How can a protein grip a surface where greasy and charged side chains lie side by side? This site on a RelE/ParE family toxin from a Chloroflexota bacterium, formed mostly by helices and a strand, mixes valine, leucine and isoleucine with acidic and basic residues. Covering nonpolar groups generally pays, while burying a charge without a partner is costly.

Target sequence: MPEVVYYETARGHEPVAVYVERLGRSGDKRDVAAILDLIVELEDRGSALRMPDARIIDRNARIFELRPRSHRIAYAEHGGCYVLLHAWRKQSQHLDRRALATAQRRLADWRDRHGEER

Starting nanobody (VHH): QVQLVESGGGLVQAGGSLRLSCAVSGRGISLFNMGWFRQAPGKEREFVAGIGLGGEYTYVADSAKGRFTISRDNAKNSVYLQMDSLKPEDTALYYCAADGNGLVETLGNIEAYDYWGQGTQVTVSS

Folding the sequences together gives this model.
């Protein structure tokens, strides 16, 4: 089973982890619980996750999104892990192109620094 | 199946320093707030320090403020307690613990922690 990890910058910042931590600081407990439960589901079920919990958002890069409540978390597989790339609030029914661009950039950065591909 | 294993304890003179480590297996620590607790002989287990899953929020018990620093390294699946200016009253069995609820308001709450290590002994001589 692939392990779940947070994307980190070269300097060690973890944007998705900080996103979740900030929700937890506000006492936003239903949102935090939904996010953490779905990350556990990703770790347990991997590619078996389907709508409404996960969907593909970039077929070429194989980037997916988790869909906990009003939050979205982009992820991709690399090196036997699911890498959580970017988290944001849903703004509309349409795919958030800025969020996808961020996820694409971060995945490229991660793969450049971690080498082995799966 | 989550396992926490503490290390780094030992005997140290008052005023000295130790660094405790906690290695986690079975699940990534990215899912957990992490905490350190301690239990001296004849006393109840008490909170020492906690850190949020993002690593930006920490909370340290009054008895350890300014002396102990908690940190985490998610890539190594590990959490650390740097203990400086140690005193004989810091002598205790130190436990690493993991909290899966993700709420920073419960970092100091022993009942929020779901997983526990076996502990590492710290003994501070006068």
């Amino acid at each position: 089973m692939p392990e779940v990890v947070y994307y980190e910058t070269a300097r060690g910042h973890e944007p998705v982890a900080v996103y979740v931590e900030r929700l937890g600081r506000s006492g936003d407990k239903r949102d935090v619980a939904a996010i953490l439960d779905l990350i556990v589901e990703l770790e347990d079920r991997g590619s078996a996750l389907r709508m409404p919990d996960a969907r593909i958002i970039d077929r070429n890069a194989r980037i997916f999104e988790l869909r906990p409540r009003s939050h979205r978390i982009a992820y991709a597989e690399h090196g036997g892990c699911y890498v959580l790339l970017h988290a944001w609030r849903k703004q509309s029914q349409h795919l958030d192109r800025r969020a996808l661009a961020t996820a694409q950039r971060r995945l490229a950065d991660w793969r450049d620094r971690h080498g082995e591909e799966r | 199946q989550v396992q926490l294993v503490e290390s780094g304890g030992g005997l140290v003179q008052a005023g000295g320093s130790l660094r405790l480590s906690c290695a986690v297996s079975g699940r990534g620590i990215s899912l957990f707030n992490m905490g350190w607790f301690r239990q001296a002989p004849g006393k109840e287990r008490e909170f020492v320090a906690g850190i949020g899953l993002g690593g930006e929020y920490t909370y340290v018990a009054d008895s350890a403020k300014g002396r102990f620093t908690i940190s985490r390294d998610n890539a190594k699946n590990s959490v650390y307690l740097q203990m400086d200016s140690l005193k004989p009253e810091d002598t205790a069995l130190y436990y690493c613990a993991a909290d899966g609820n993700g709420l920073v308001e419960t970092l100091g709450n022993i009942e929020a922690y779901d997983y526990w290590g076996q502990g590492t002994q710290v003994t501070v001589s006068s």

Residues are numbered sequentially along each chain, not by an antibody scheme. Every structure and change in binding here is predicted, and none is measured.

## Step 1: G28S+I110P

Q: Does G28S+I110P reduce the binder's predicted affinity for the target?

A: No, it raises it, and both substitutions are kept. In CDR1, Gly28 only brushes target Glu43, while serine also grazes target Val4 and Tyr6. CDR3 position 110 makes no lasting contact either way, and binder Gly54 loses a backbone hydrogen bond to target Glu21. These contacts do not explain the gain.

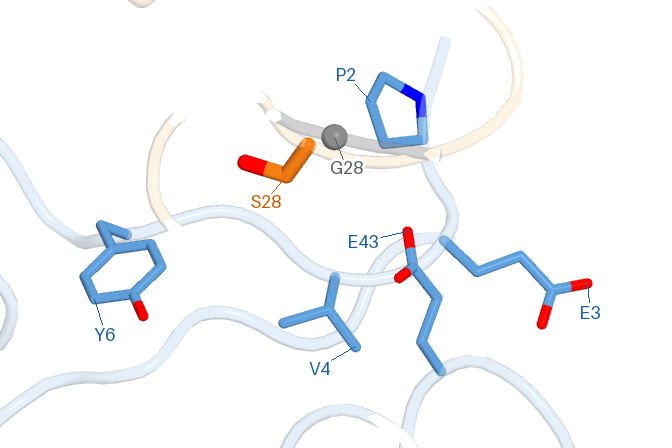
G28S near target Val4, Tyr6 and Glu43, with the old residue gray, the new orange and the target's residues blue. In every panel, a dashed line is a polar contact in that particular model; a bond that most other predictions lack is treated as absent in the text.

## Step 2: R27N

Q: Should I expect R27N to leave binding intact, or change it?

A: Expect a large change for the worse, so arginine stays. Arg27 in CDR1 forms salt bridges with target Glu43 and Asp44. With asparagine the binder cannot be placed reliably, plausibly because a short, neutral side chain cannot replace that pairing.

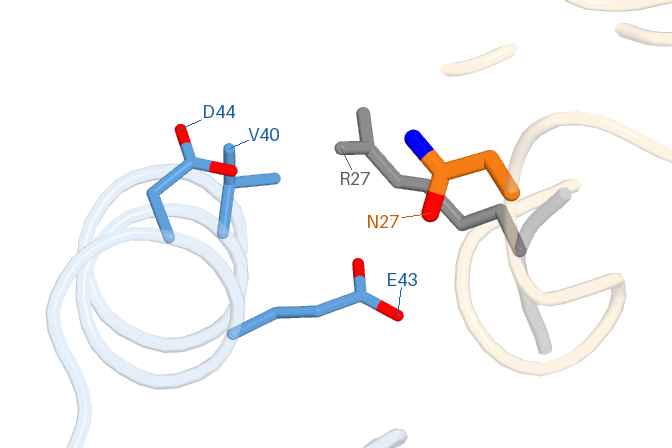
R27N beside target Val40, Glu43 and Asp44.

## Step 3: G54L+E56Y

Q: Tighter or looser binding after G54L+E56Y?

A: Much looser, by prediction, and the pair is dropped. In CDR2, Gly54 skims a target helix, while Glu56 rests on that helix's Val18 and pairs with its Arg22. The variant has no dependable bound structure. Crowding is possible, but neither substitution can be singled out.

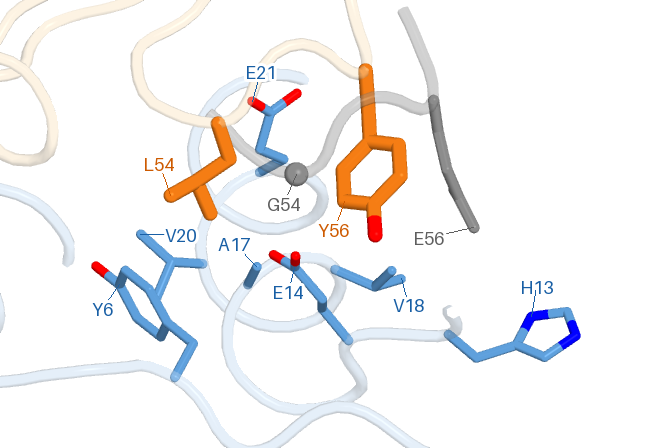
G54L+E56Y near target Ala17, Val18 and Glu21.

## Step 4: V104Q

Q: Does V104Q lower the modelled affinity?

A: Yes, it lowers it, so valine stays in CDR3. Both residues lie against target Arg25. Glutamine adds a backbone-to-backbone hydrogen bond with target Gly24, and binder Gly54 regains its bond to target Glu21. The contacts leave the loss unexplained, though stripping water from an amide may be costly.

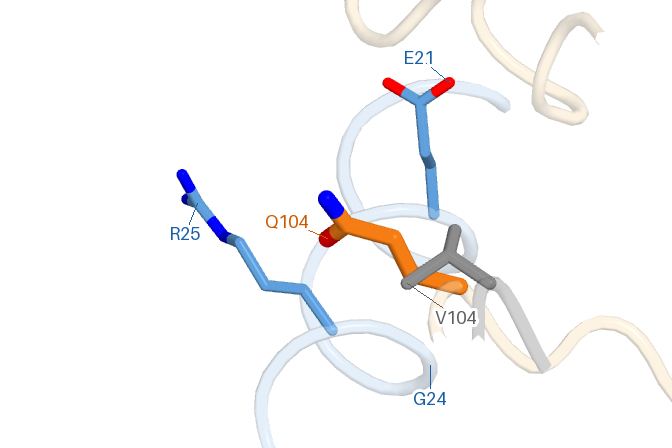
V104Q with target Glu21, Gly24 and Arg25.

## Step 5: E56S+L103G

Q: Is E56S+L103G predicted to preserve binding, or alter it?

A: Alter it, for the better, and both are carried forward. Binder Ser56 gives up glutamate's salt bridge with target Arg22 but removes a negative charge beside target Glu21, which may relieve repulsion. In CDR3, Gly103 loses leucine's contact with target Lys29.

Elsewhere, binder Ser28 and Ser30 gain hydrogen bonds to the target's Val4 backbone, and Ser28 another to its Glu43. Binder Leu53, Tyr57 and Asn74 each lose an interaction, with target Ala17, Glu21 and Glu14 respectively.

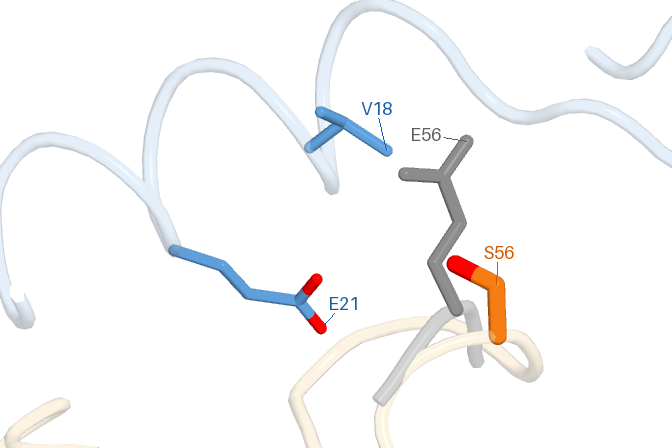
E56S near target Val18 and Glu21, with the old binder laid onto the new pose.

## Step 6: G103L

Q: Does G103L tighten or loosen predicted binding?

A: It tightens it, giving the best design so far. Glycine has no steady contact, whereas the restored leucine meets target Lys29 and Val32, probably covering their nonpolar carbons. This suggests that E56S drives the previous gain despite L103G.

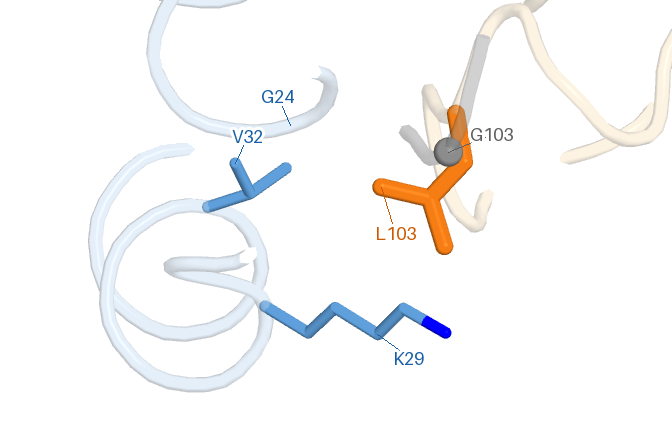
G103L beside target Gly24, Lys29 and Val32.

## Step 7: S28G+V104I

Q: Does S28G+V104I reduce the computed affinity?

A: Yes, sharply, and neither is kept. Binder Gly28 retains a backbone hydrogen bond to target Glu43 but loses serine's side-chain bonds to that residue and the target's Val4 backbone. Binder Ile104 touches target Glu21 as valine does, while binder Leu31 slips off target Leu36. The missing hydroxyl is a likely cause, though it is not isolated.

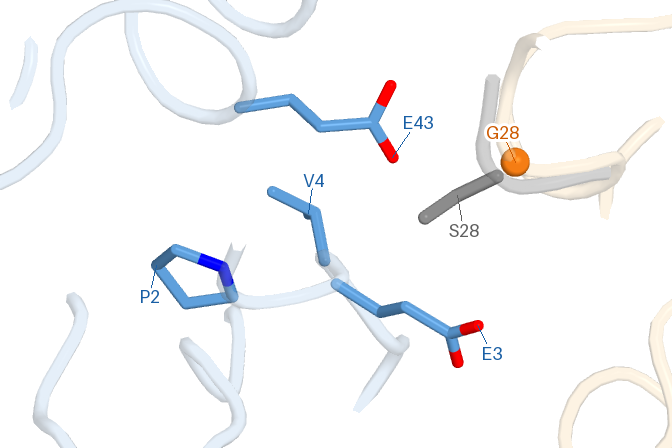
S28G near target Glu3, Val4 and Glu43.

## Step 8: Y57T+G100S

Q: Should I expect Y57T+G100S to leave binding as it is?

A: No, expect an improvement, and both are kept. In CDR2, Tyr57 merely grazes target Glu21, whereas threonine sits against it and forms a hydrogen bond. CDR3 position 100 only brushes target Leu36 either way. The new bond may help, although binder Leu53 loses its backbone bond to target Glu21, and binder Glu105 its salt bridge with target Lys29.

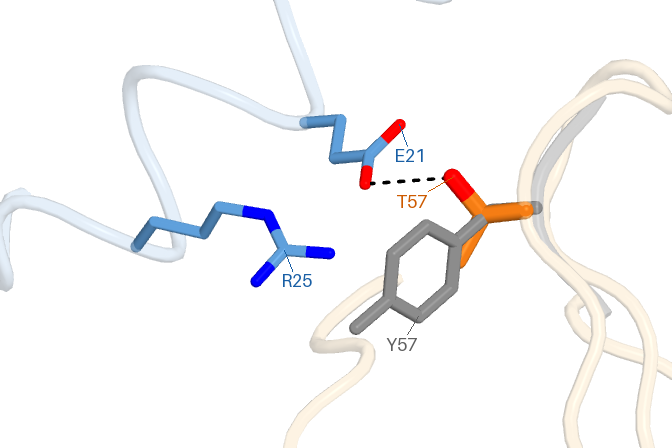
Y57T with target Glu21 and Arg25.

## Step 9: S28N+T57S

Q: Tighter or looser after S28N+T57S?

A: Far looser in the prediction, so both are discarded. Binder Ser28 hydrogen-bonds to target Val4 and Glu43, and binder Thr57 to target Glu21, but the variant's placement is uncertain. Asparagine may be too long, or serine may miss threonine's methyl group.

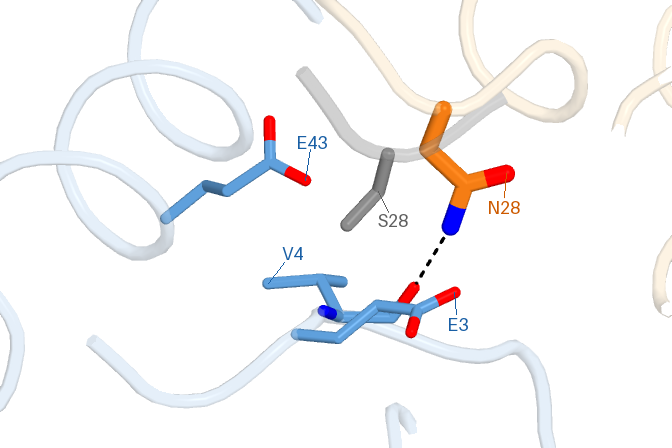
S28N beside target Glu3, Val4 and Glu43.

## Step 10: S28G+L53A

Q: Does S28G+L53A weaken predicted binding?

A: Yes, greatly, and the best design so far stands. The pair removes binder Ser28's hydroxyl and trims Leu53, the CDR2 side chain lying against target Tyr6 and Val20. No reliable complex emerges, and either loss could be responsible.

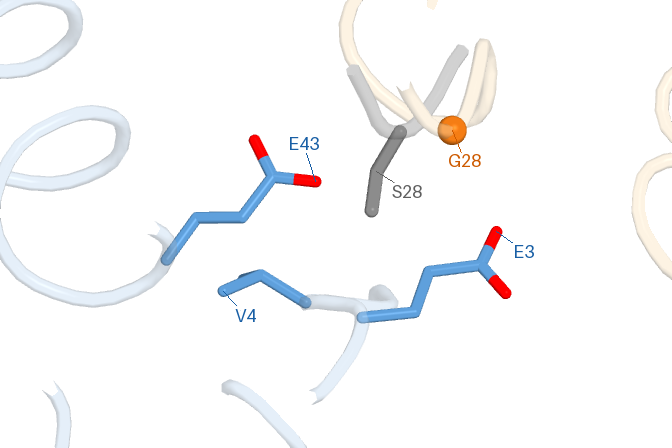
S28G with target Glu3, Val4 and Glu43.

## Step 11: G55A

Q: Should G55A leave modelled binding intact, or change it?

A: Change it, for the better, and alanine is kept. This CDR2 position makes a backbone hydrogen bond to target Glu14 before and after. Binder Leu53 regains its backbone bond to target Glu21, and binder Glu105 its salt bridge with target Lys29. Alanine, being less flexible, may steady the loop.

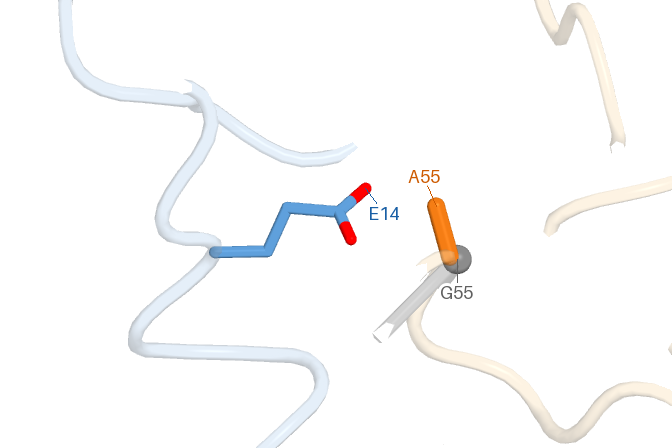
G55A next to target Glu14.

## Step 12: L103G

Q: Is binding predicted to be tighter or looser after L103G?

A: Looser, so leucine stays. Glycine gives up the packing against target Lys29 and Val32. This mirrors step 6 and supports the value of a nonpolar side chain here.

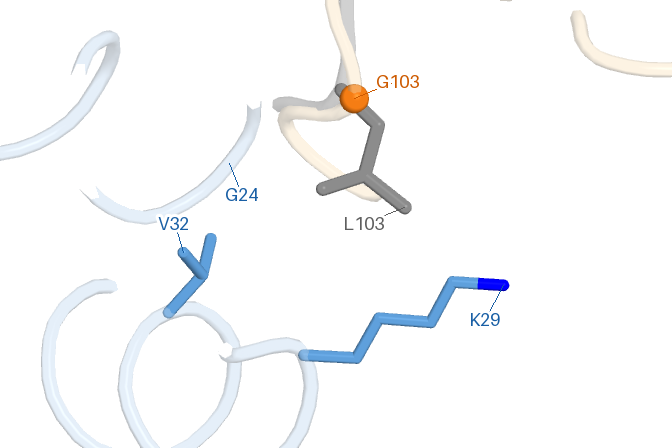
L103G near target Gly24, Lys29 and Val32.

## Step 13: R27V

Q: Does R27V reduce the expected affinity?

A: Yes, by a wide margin, and it is dropped. Binder Arg27 lies on target Val40 and pairs with target Glu43 and Asp44, while the valine variant has no trustworthy placement. Like asparagine, valine lacks the reach and charge these acids seem to need.

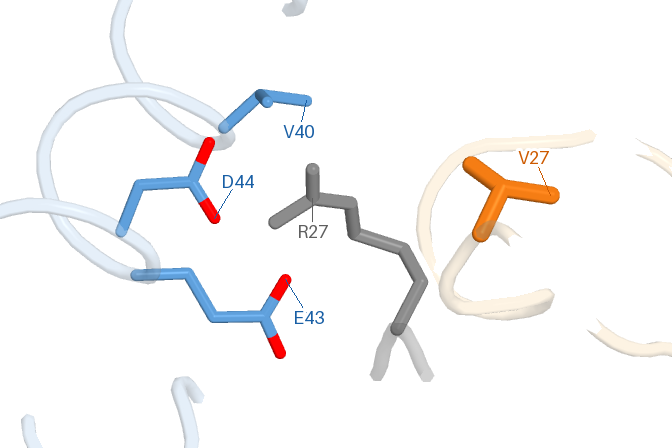
R27V with target Val40, Glu43 and Asp44.

## Step 14: L31F

Q: Should I expect L31F to preserve binding, or change it?

A: Expect it to become far worse, so leucine stays. In CDR1, Leu31 nestles against target Leu36, Ile39 and Val40. Phenylalanine keeps the first two, loses Val40 and reaches target Val4, Tyr6 and Leu84, while binder Ser28 stops packing against target Val4. The ring may disturb the neighbouring fit despite its wider reach.

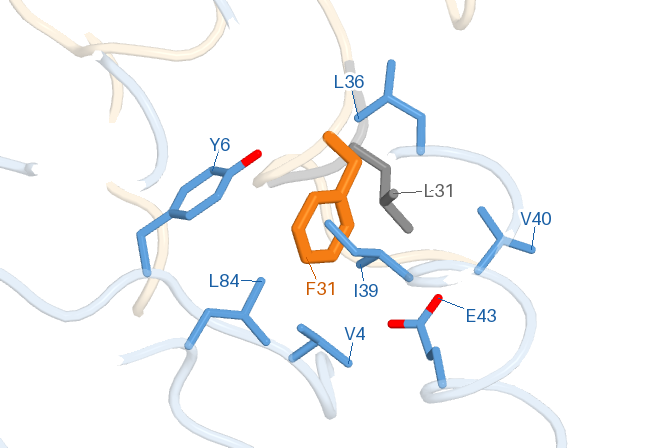
L31F among target Val4, Tyr6, Leu36, Ile39, Val40 and Leu84.

## Step 15: G54L+A55Y

Q: Tighter or looser binding after G54L+A55Y?

A: Much looser, as computed, and neither is kept. Binder Gly54 skims target Glu14, Ala17 and Glu21, and binder Ala55 bonds to that Glu14 through its backbone. The variant cannot be positioned with confidence, perhaps because this turn lacks room for bulky side chains.

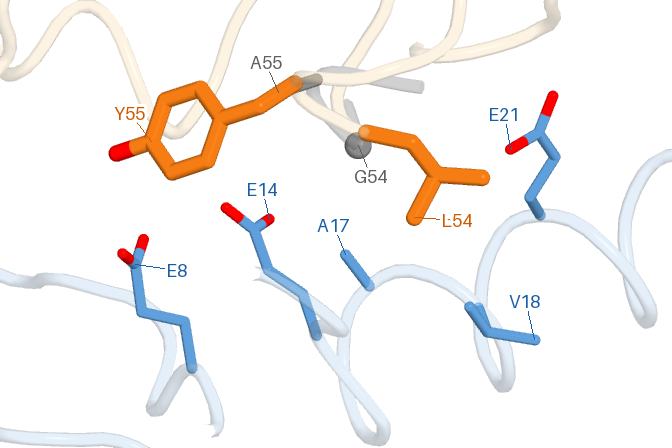
G54L+A55Y near target Glu14, Ala17, Val18 and Glu21.

## Step 16: G54M+G102P

Q: Does G54M+G102P lower the predicted affinity?

A: Yes, steeply, so both glycines stay. Where they make only glancing contact, Met54 presses on target Ala17, Val18 and Glu21, with a backbone bond to the last, and Pro102 in CDR3 meets target Leu36. However, binder Leu103 loses target Val32, and binder Val104 loses target Arg25. Added bulk or stiffness may displace CDR3.

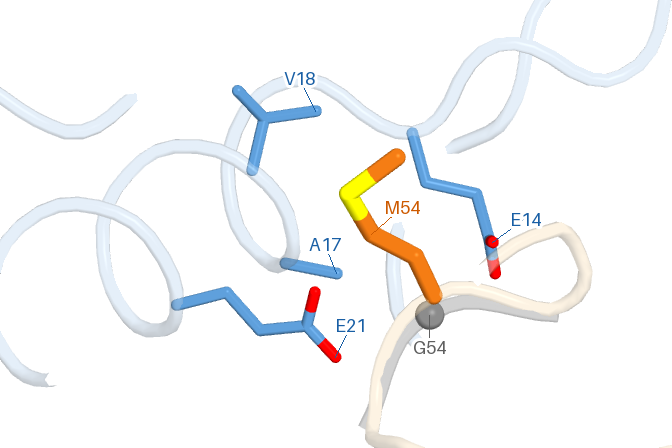
G54M beside target Glu14, Ala17, Val18 and Glu21.

## Step 17: S28L

Q: Is S28L expected to leave binding intact, or change it?

A: Change it, much for the worse, so serine stays. Leucine touches target Glu3, Val4 and Glu43 but makes none of serine's hydrogen bonds, and binder Ser30 also loses its bond to the target's Val4 backbone. Packing apparently cannot replace these polar links.

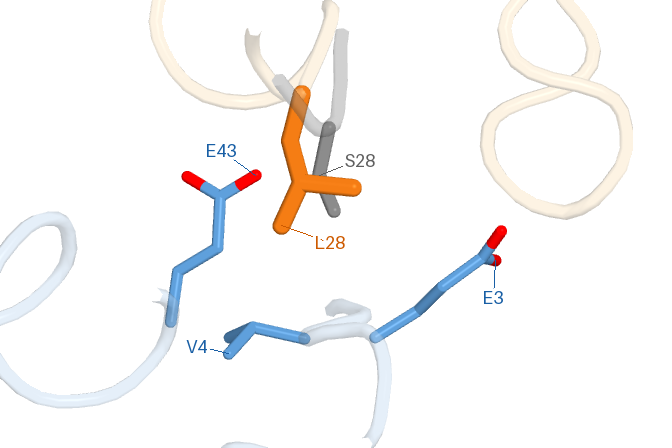
S28L with target Glu3, Val4 and Glu43.

## What this target wants

The best design overall comes from step 11. It carries G28S+G55A+E56S+Y57T+G100S+I110P and is predicted to bind far better than the start.

Final sequence: QVQLVESGGGLVQAGGSLRLSCAVSGRSISLFNMGWFRQAPGKEREFVAGIGLGASTTYVADSAKGRFTISRDNAKNSVYLQMDSLKPEDTALYYCAADSNGLVETLGNPEAYDYWGQGTQVTVSS

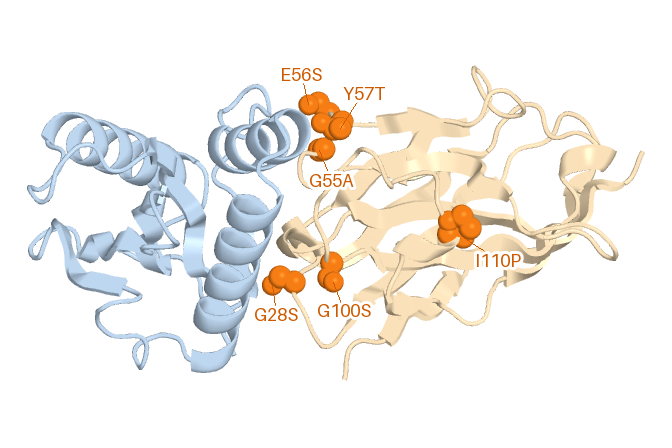
The final complex, with the target pale blue, the binder pale orange and side chains that differ from the start as orange spheres.

In CDR1, the predictions favor a long, positive Arg27 against target Glu43 and Asp44, small hydroxyl side chains at 28 and 30 for the target's Val4 backbone, and aliphatic Leu31 on the nonpolar helix face. In CDR2, they favor a nonpolar Leu53, small residues at 54 and 55, a small neutral one at 56 and a hydrogen-bonding Thr57 facing target Glu21, though much of that evidence comes from paired substitutions. In CDR3, they favor nonpolar Leu103 and Val104, with Glu105 pairing with target Lys29.

The predictions argue against removing the binder's charge at 27, replacing serine at 28, putting phenylalanine at 31, adding bulk around 54, keeping an acid at 56, or using glycine at 103 or glutamine at 104. Extra contacts alone do not ensure tighter predicted binding.